The starting design is a 119-residue nanobody modelled against a DUF1667 domain-containing protein from Faecalibacterium, with its CDR3 lying along a target strand.

Target sequence: MERYRVVRIEEQMYGCEELPEGAEVCCDVTIEAADGIRKTLSCPDAELTRQGIDEGDTVLWDGTALRKA

Starting nanobody: QLQLVESGGGLVQPGGSLRLSCEASGFIDGILGSYWYRQAPGKQRELVAFIKSDGTIRYADSVKGRFTISRDNAKNTVYLQMNSLRPEDTAIYYCAKLVMLGPYGEKYWGKGTPVTVSS

Folding the sequences together gives this model.
Amino acid sequence: MERYRVVRIEEQMYGCEELPEGAEVCCDVTIEAADGIRKTLSCPDAELTRQGIDEGDTVLWDGTALRKA
Amino acid sequence: QLQLVESGGGLVQPGGSLRLSCEASGFIDGILGSYWYRQAPGKQRELVAFIKSDGTIRYADSVKGRFTISRDNAKNTVYLQMNSLRPEDTAIYYCAKLVMLGPYGEKYWGKGTPVTVSS
């Protein structure tokens, strides 16, 4: 898993109905690697809350799993 | 890699029309939805319209009745037809696409196409 910093969490106006869990509240999570490359992940708000992920945190991402470092 | 290229922006008078295009290339499997966002100077980026893979379409209230999102899957292209343009529609317009990655999605962004509405 690579280390990223959470730059921004933006609540969407829409749920995550397209994702397997179909959550009502979804967030765009912008993460940044050490080399400055940014990715935007679409993640249920409940999952961010469950893990305690917030802006400024360090997270681990391997292409499918997001975990608080 | 999924790459998105917007085109069709420009300078137009109030009441005019523009058609934006967003062409996708590279690895395009697993796209769940396509989005148009815009960002005016000094403002936060805002969602304008989206179309889900199942055909569901929604618009921001500020553009309902004036803007139409559509797609041509054979060309891997999503469009935004913008009619009855107003000065407040002036912004950089961004295309985004959501791709499924396990329980999450990754949103890919184009570089944006500028639209200016002024007399």

All structures and binding outcomes here come from evaluating computed interfaces, and none is measured. Residues are numbered sequentially along each chain, with no antibody scheme applied.

The backbones of binder G105 and K107 hydrogen bond to those of target S42 and T40. Binder E106 and K107 form salt bridges with target K39 and D28, while binder Y104 nestles among target C43, P44, E47, W61, A65 and L66. Beside this, binder L47, F50 and R58 surround Y14 on a target loop, whose E17 and E18 are met by binder K52 and L32.

Round 1 tries L98T with G105N, and predicted affinity is far lower than for the starting design. Binder L98 had grazed target S42, and G105 had paired with its backbone. The variant cannot be placed reliably on the target. A side chain at 105 may crowd the strand pairing, though either mutation could be responsible.

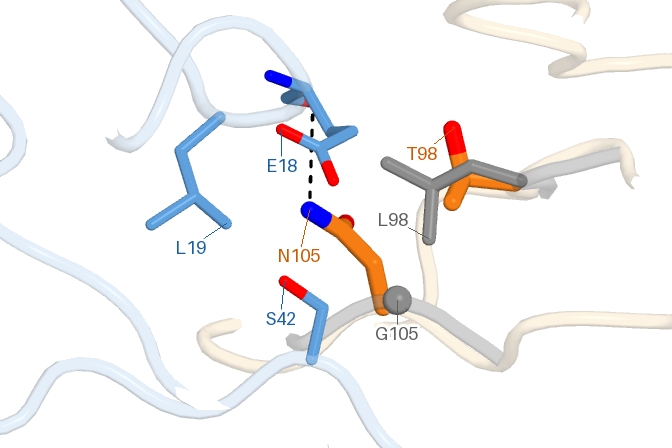
G105N and L98T near target E18, L19 and S42, with old side chains in gray, new ones in orange and target residues in blue. Dashes in these pictures mark polar contacts in a single prediction; the discussion ignores those that don't recur across predictions.

Were the binder to take on P103M and K107T, as in round 2, the expected result would be a large loss of binding. No dependable binding mode emerges. Binder P103 had only brushed the target, whereas K107 lay against target T40 and paired with D28, so losing the lysine is a plausible cause.

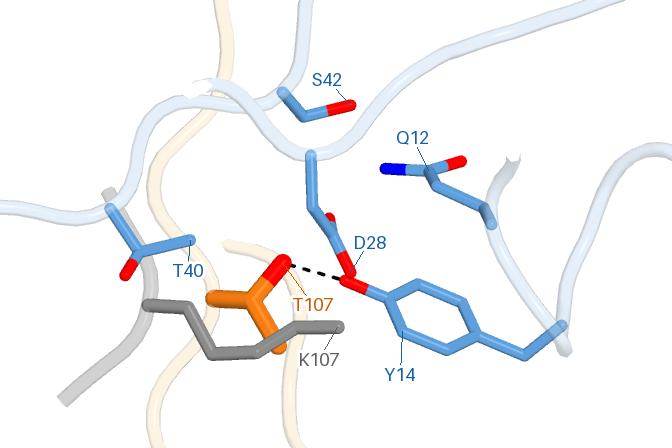
K107T with target Q12, Y14, D28, T40 and S42.

In round 3, I28T and Y104F make the modelled interaction neither stronger nor weaker than that of the current lead, still the starting design. Binder position 28 has no lasting contact. F104 keeps the tyrosine's neighbours but loses its hydrogen bond to target E47, suggesting that the ring matters more than the hydroxyl.

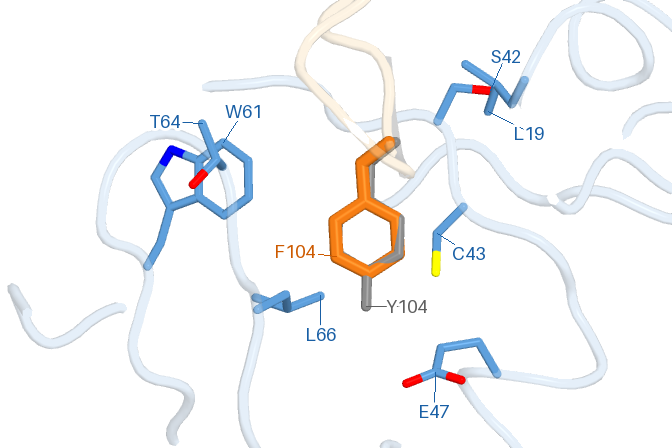
Y104F among target C43, E47, W61 and L66.

Round 4 brings R58N, L101I and G105K, predicted to leave the binder holding far less tightly. Binder R58 had rested on target Y14, and L101 had skimmed W61, but the variant's placement is too uncertain to assign new contacts. As in round 1, suspicion falls on replacing the strand-pairing glycine.

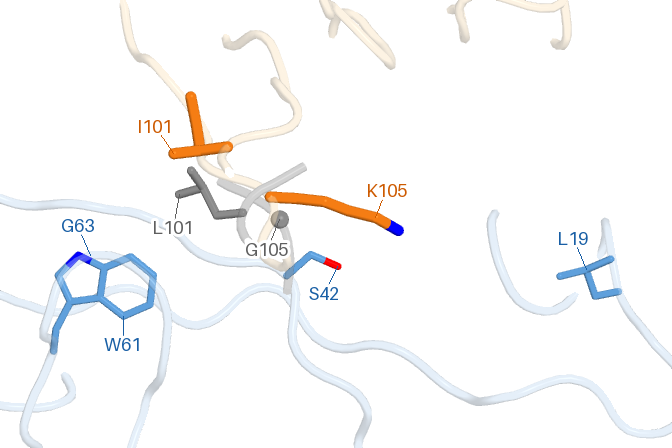
G105K and L101I with target L19, S42, W61 and G63.

Applied to the current lead in round 5, P103R is computed to be binding-neutral. Where proline made glancing contact, arginine forms salt bridges with target E21 and E47. It also approaches target R50, and that repulsion, with the cost of stripping water from charges, may cancel the benefit.

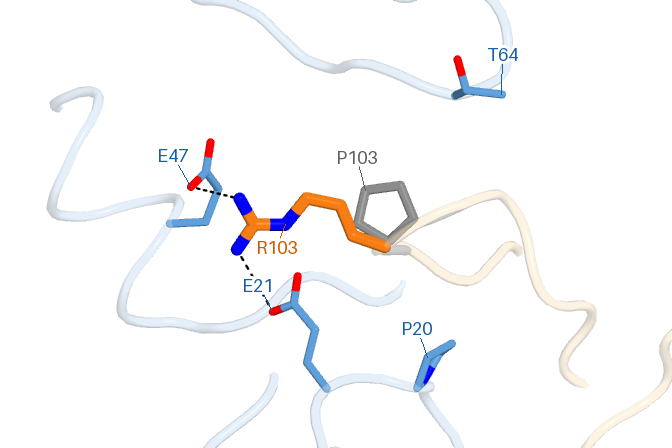
P103R with target P20, E21, E47 and T64.

The round 6 variant, L32F with R58M, has a predicted affinity similar to the current lead's. Binder position 32 trades contact with target E18 for a light touch on E17, and position 58 lets go of target Y14. Binder Y35 and K107 pick up contacts with that tyrosine, perhaps compensating.

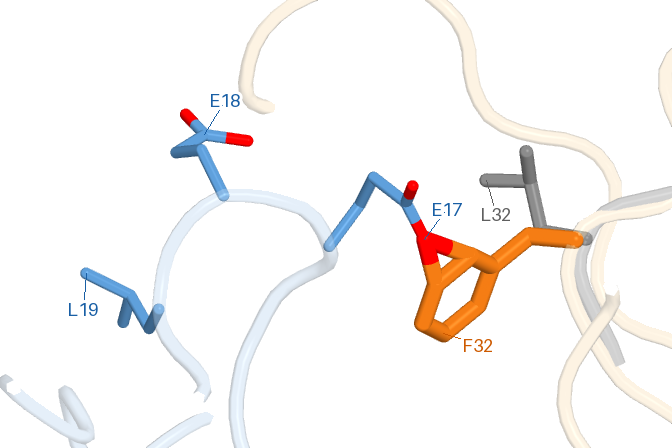
L32F with target E17, E18 and L19.

With P103I in round 7, the expected result is an improvement in binding. Proline had only skirted target L19, P20 and T64, while isoleucine lies against E21 and E47, presumably along the nonpolar stems of these glutamates. Binder L32 and M100 also reach target L19, and binder Y35 meets target Y14. This variant becomes the current lead.

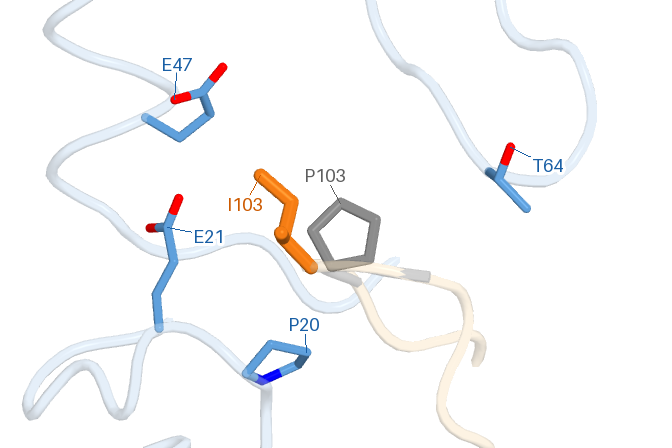
P103I with target P20, E21, E47 and T64.

Relative to that lead, L98H and G102A in round 8 make the modelled interaction much weaker. Binder L98 and G102 had been just within reach of target S42 and P20 respectively, and the variant finds no convincing placement. A polar ring may fit poorly at 98, but such light contacts do not explain the size of the loss.

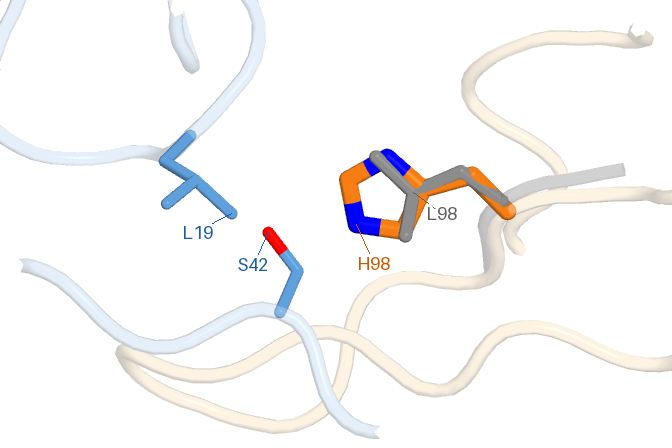
L98H with target L19 and S42.

Round 9 combines Y35F, F50N and Y104M, which are predicted to leave the binder holding less tightly. Binder F35 still meets target Y14, but N50 does not. M104 stays beside target W61 and L66 and gains L41, while losing P44, E47 and T64. Removing either aromatic ring, at 50 or 104, could account for the decline.

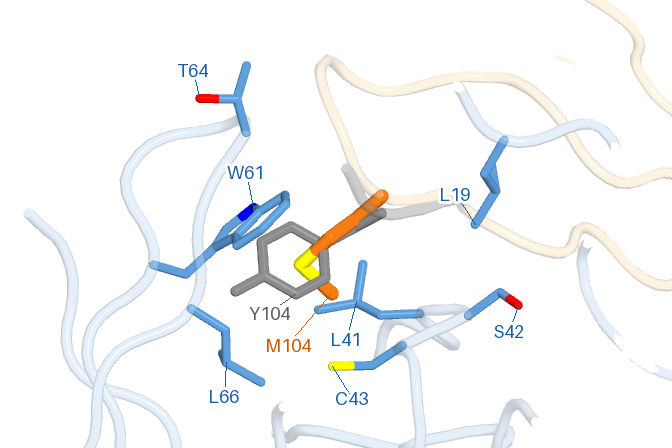
Y104M among target L41, C43, W61, T64 and L66.

Applied in round 10, I103F is neutral for predicted binding. Phenylalanine gives up the isoleucine's contacts with target E21 and E47 and only brushes L19, P20 and P44. Elsewhere binder R45 gains a salt bridge to target E10, which may offset this. The current lead keeps isoleucine.

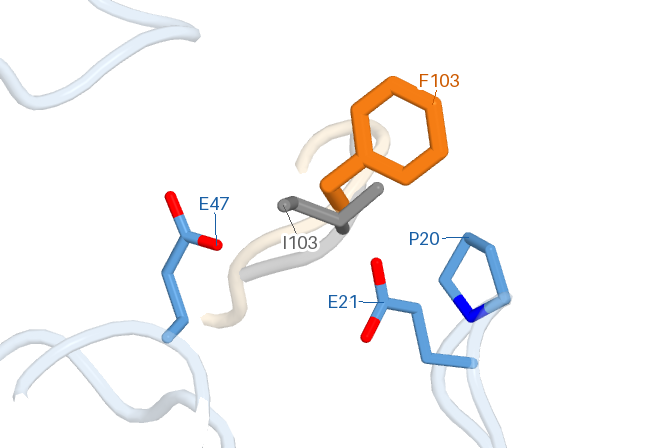
I103F with target P20, E21 and E47.

For Y59M, G105N and K107I in round 11, computed affinity is far lower than the current lead's. Binder Y59 had no regular partner, but G105 and K107 held the backbone pairing, and K107 also bonded to target D28 and Y14. No trustworthy complex results, which is consistent with disrupting that strand.

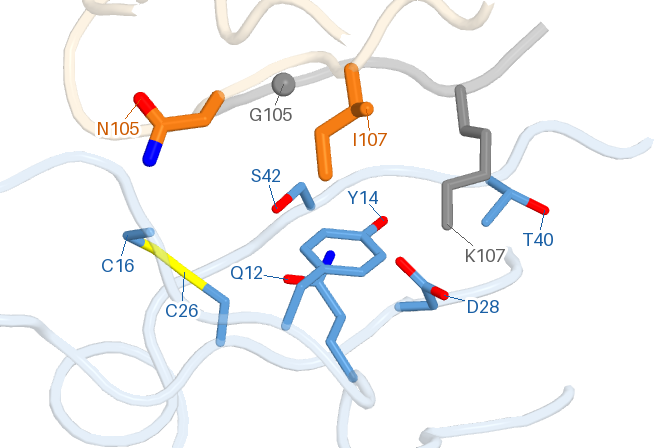
G105N and K107I with target Y14, D28, T40 and S42.

Were the binder to adopt round 12's S53T, D54E and L101I, no real change in binding would be expected. The CDR2 mutations remove both a hydrogen bond from S53 to target E18 and a repulsion between D54 and that glutamate, possibly an even trade. Binder I101 keeps target W61 and adds T64. None of these is carried forward.

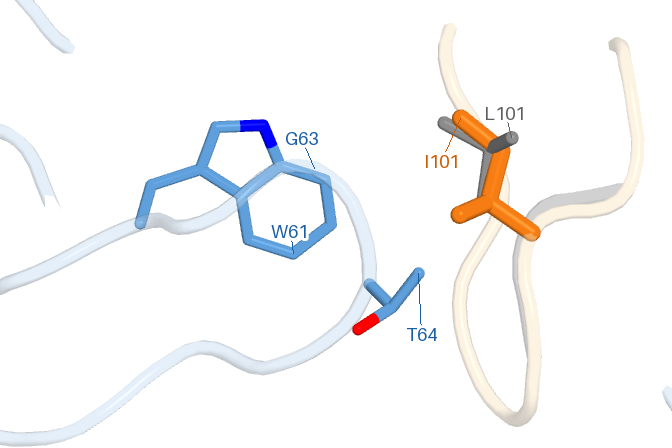
L101I with target W61, G63 and T64.

In round 13, G33P and G102P make the modelled interaction stronger. Binder P33 rests against target E18, where glycine had no lasting contact, while position 102 still only grazes target P20. Proline restricts the backbone and may lower the cost of ordering either loop, though this round cannot divide the credit. Both mutations enter the current lead.

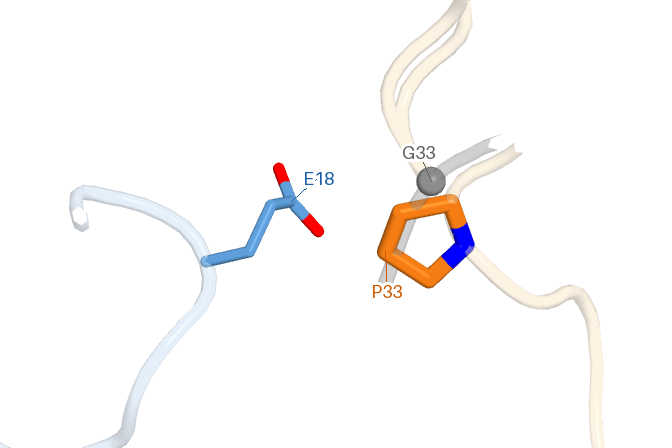
G33P with target E18.

Round 14 pairs P33Y with L101I, and the binder is predicted to hold far less tightly. Binder P33 had leaned on target E18 and L101 on W61, and the variant cannot be positioned with any certainty. Since L101I was tolerated in round 12, the tyrosine or the combination is the likelier cause.

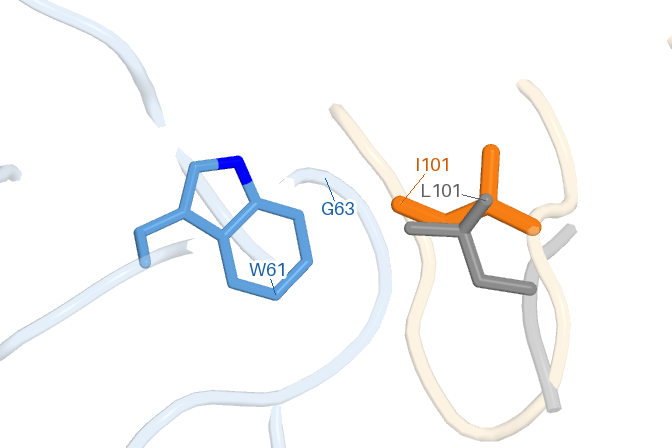
L101I with target W61 and G63.

Applied to the current lead in round 15, L32V disfavors predicted binding. Neither leucine nor valine consistently touches the target in this background, and binder F50 even gains contact with target Y14. The contacts do not explain the loss.

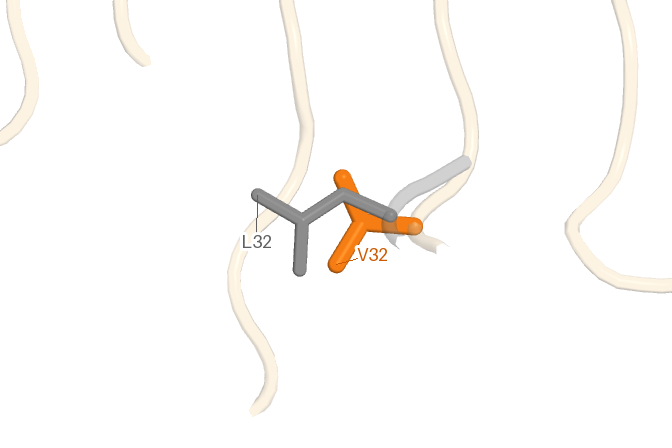
L32V, with no target residue near enough to be drawn.

The round 16 variant, P33A, has lower computed affinity than the current lead. Alanine loses the contact with target E18, and binder D54 now sits unfavorably near that glutamate. Binder R58 also leaves target Y14, and Y104 loses its hydrogen bond to target E47. This single mutation suggests that P33 contributes in its own right.

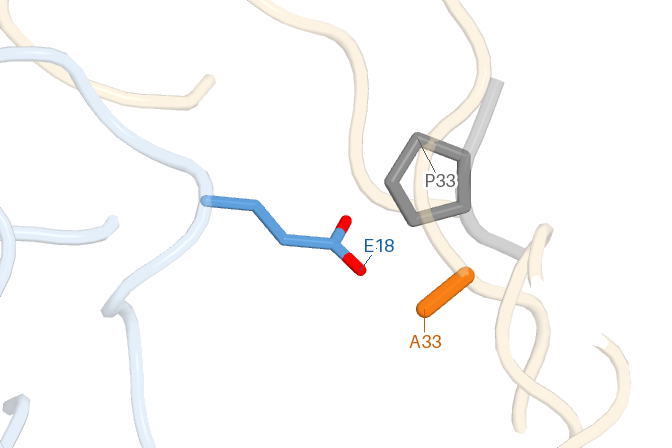
P33A with target E18.

With P33Y alone in round 17, the expected result is a loss of binding. Tyrosine gives up target E18 and merely skims E17. With both a smaller and a larger residue falling short, proline's shape or rigidity seems to be what counts. The drop is milder than in round 14, implying that L101I added to the damage there.

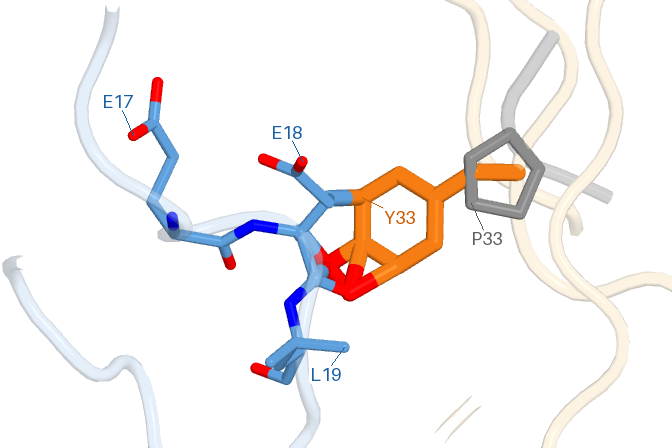
P33Y with target E17, E18 and L19.

Relative to the current lead, round 18's D29S, M100P and P102G make the modelled interaction stronger. Binder M100 had touched target E18, whereas P100 sits against target P20, and binder I103 regains target E47. Neither S29 nor the restored G102 makes lasting contact. Moving the proline may shape CDR3 better, and shedding a negative charge may suit this acidic target, but neither effect is isolated. All three mutations are kept.

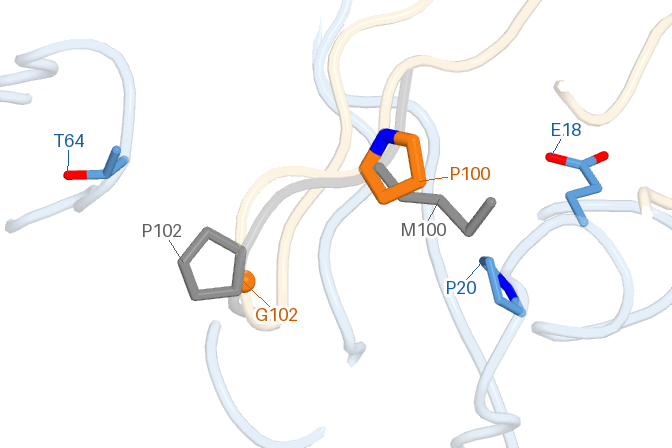
M100P and P102G with target E18, P20 and T64.

Round 19 tries Y35K, which is predicted to leave the binder holding less tightly. Binder Y35 has no regular target contact in the current lead. Lysine gains a salt bridge to target E17, yet binder W109 loses its hydrogen bond to target T40. The tyrosine may support the nanobody's binding face in a way that a new charge pair cannot replace.

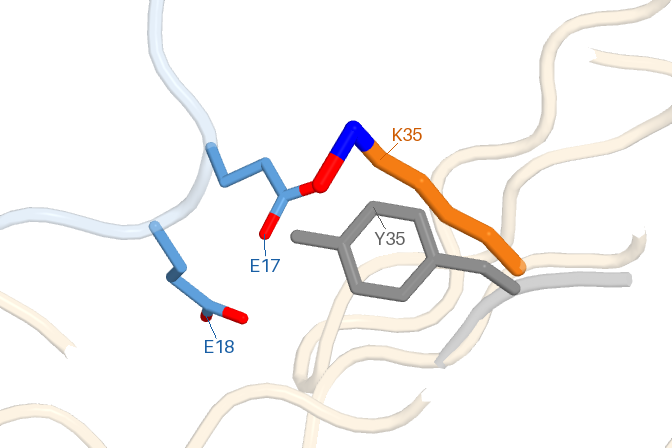
Y35K with target E17 and E18.

The best design overall is the round 18 variant, which differs from the start by D29S, G33P, M100P and P103I. Its predicted binding is far better than the starting design's, with moderate confidence in the modelled interface.

Final nanobody: QLQLVESGGGLVQPGGSLRLSCEASGFISGILPSYWYRQAPGKQRELVAFIKSDGTIRYADSVKGRFTISRDNAKNTVYLQMNSLRPEDTAIYYCAKLVPLGIYGEKYWGKGTPVTVSS

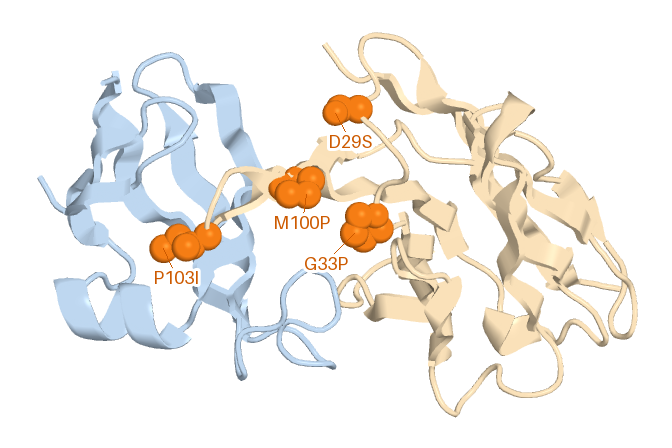
The whole final complex, with the target in pale blue, the binder in pale orange and side chains that differ from the start as orange spheres.

The predictions favor a binder whose CDR3 pairs with the target strand at T40 and S42. That means glycine at binder position 105, an acidic residue at 106 facing target K39, lysine at 107 facing target D28, and W109 bonding to target T40. Every variant that replaces G105 or K107 fares much worse, though always alongside other mutations, while the case for E106 and W109 rests on contacts alone. Binder position 104 suits an aromatic ring, tyrosine or phenylalanine, among target C43, W61 and L66. At 103, a sizeable hydrophobic side chain is favored, with isoleucine and phenylalanine about equal.

Toward the target's loops, the predictions favor proline at binder position 33 against target E18. The best design also sets binder L98, P100 and L101 against target L19, P20 and W61, and holds target Y14 and E17 with binder L47, R58 and K52, although R58 appears replaceable. The predictions argue for keeping binder L32, Y35 and probably F50 even where they show no direct contact, and against polar replacements for L98. They give no support to adding positive charge simply to meet the target's glutamates: arginine at 103 and lysine at 35 both form salt bridges, and neither improves predicted binding.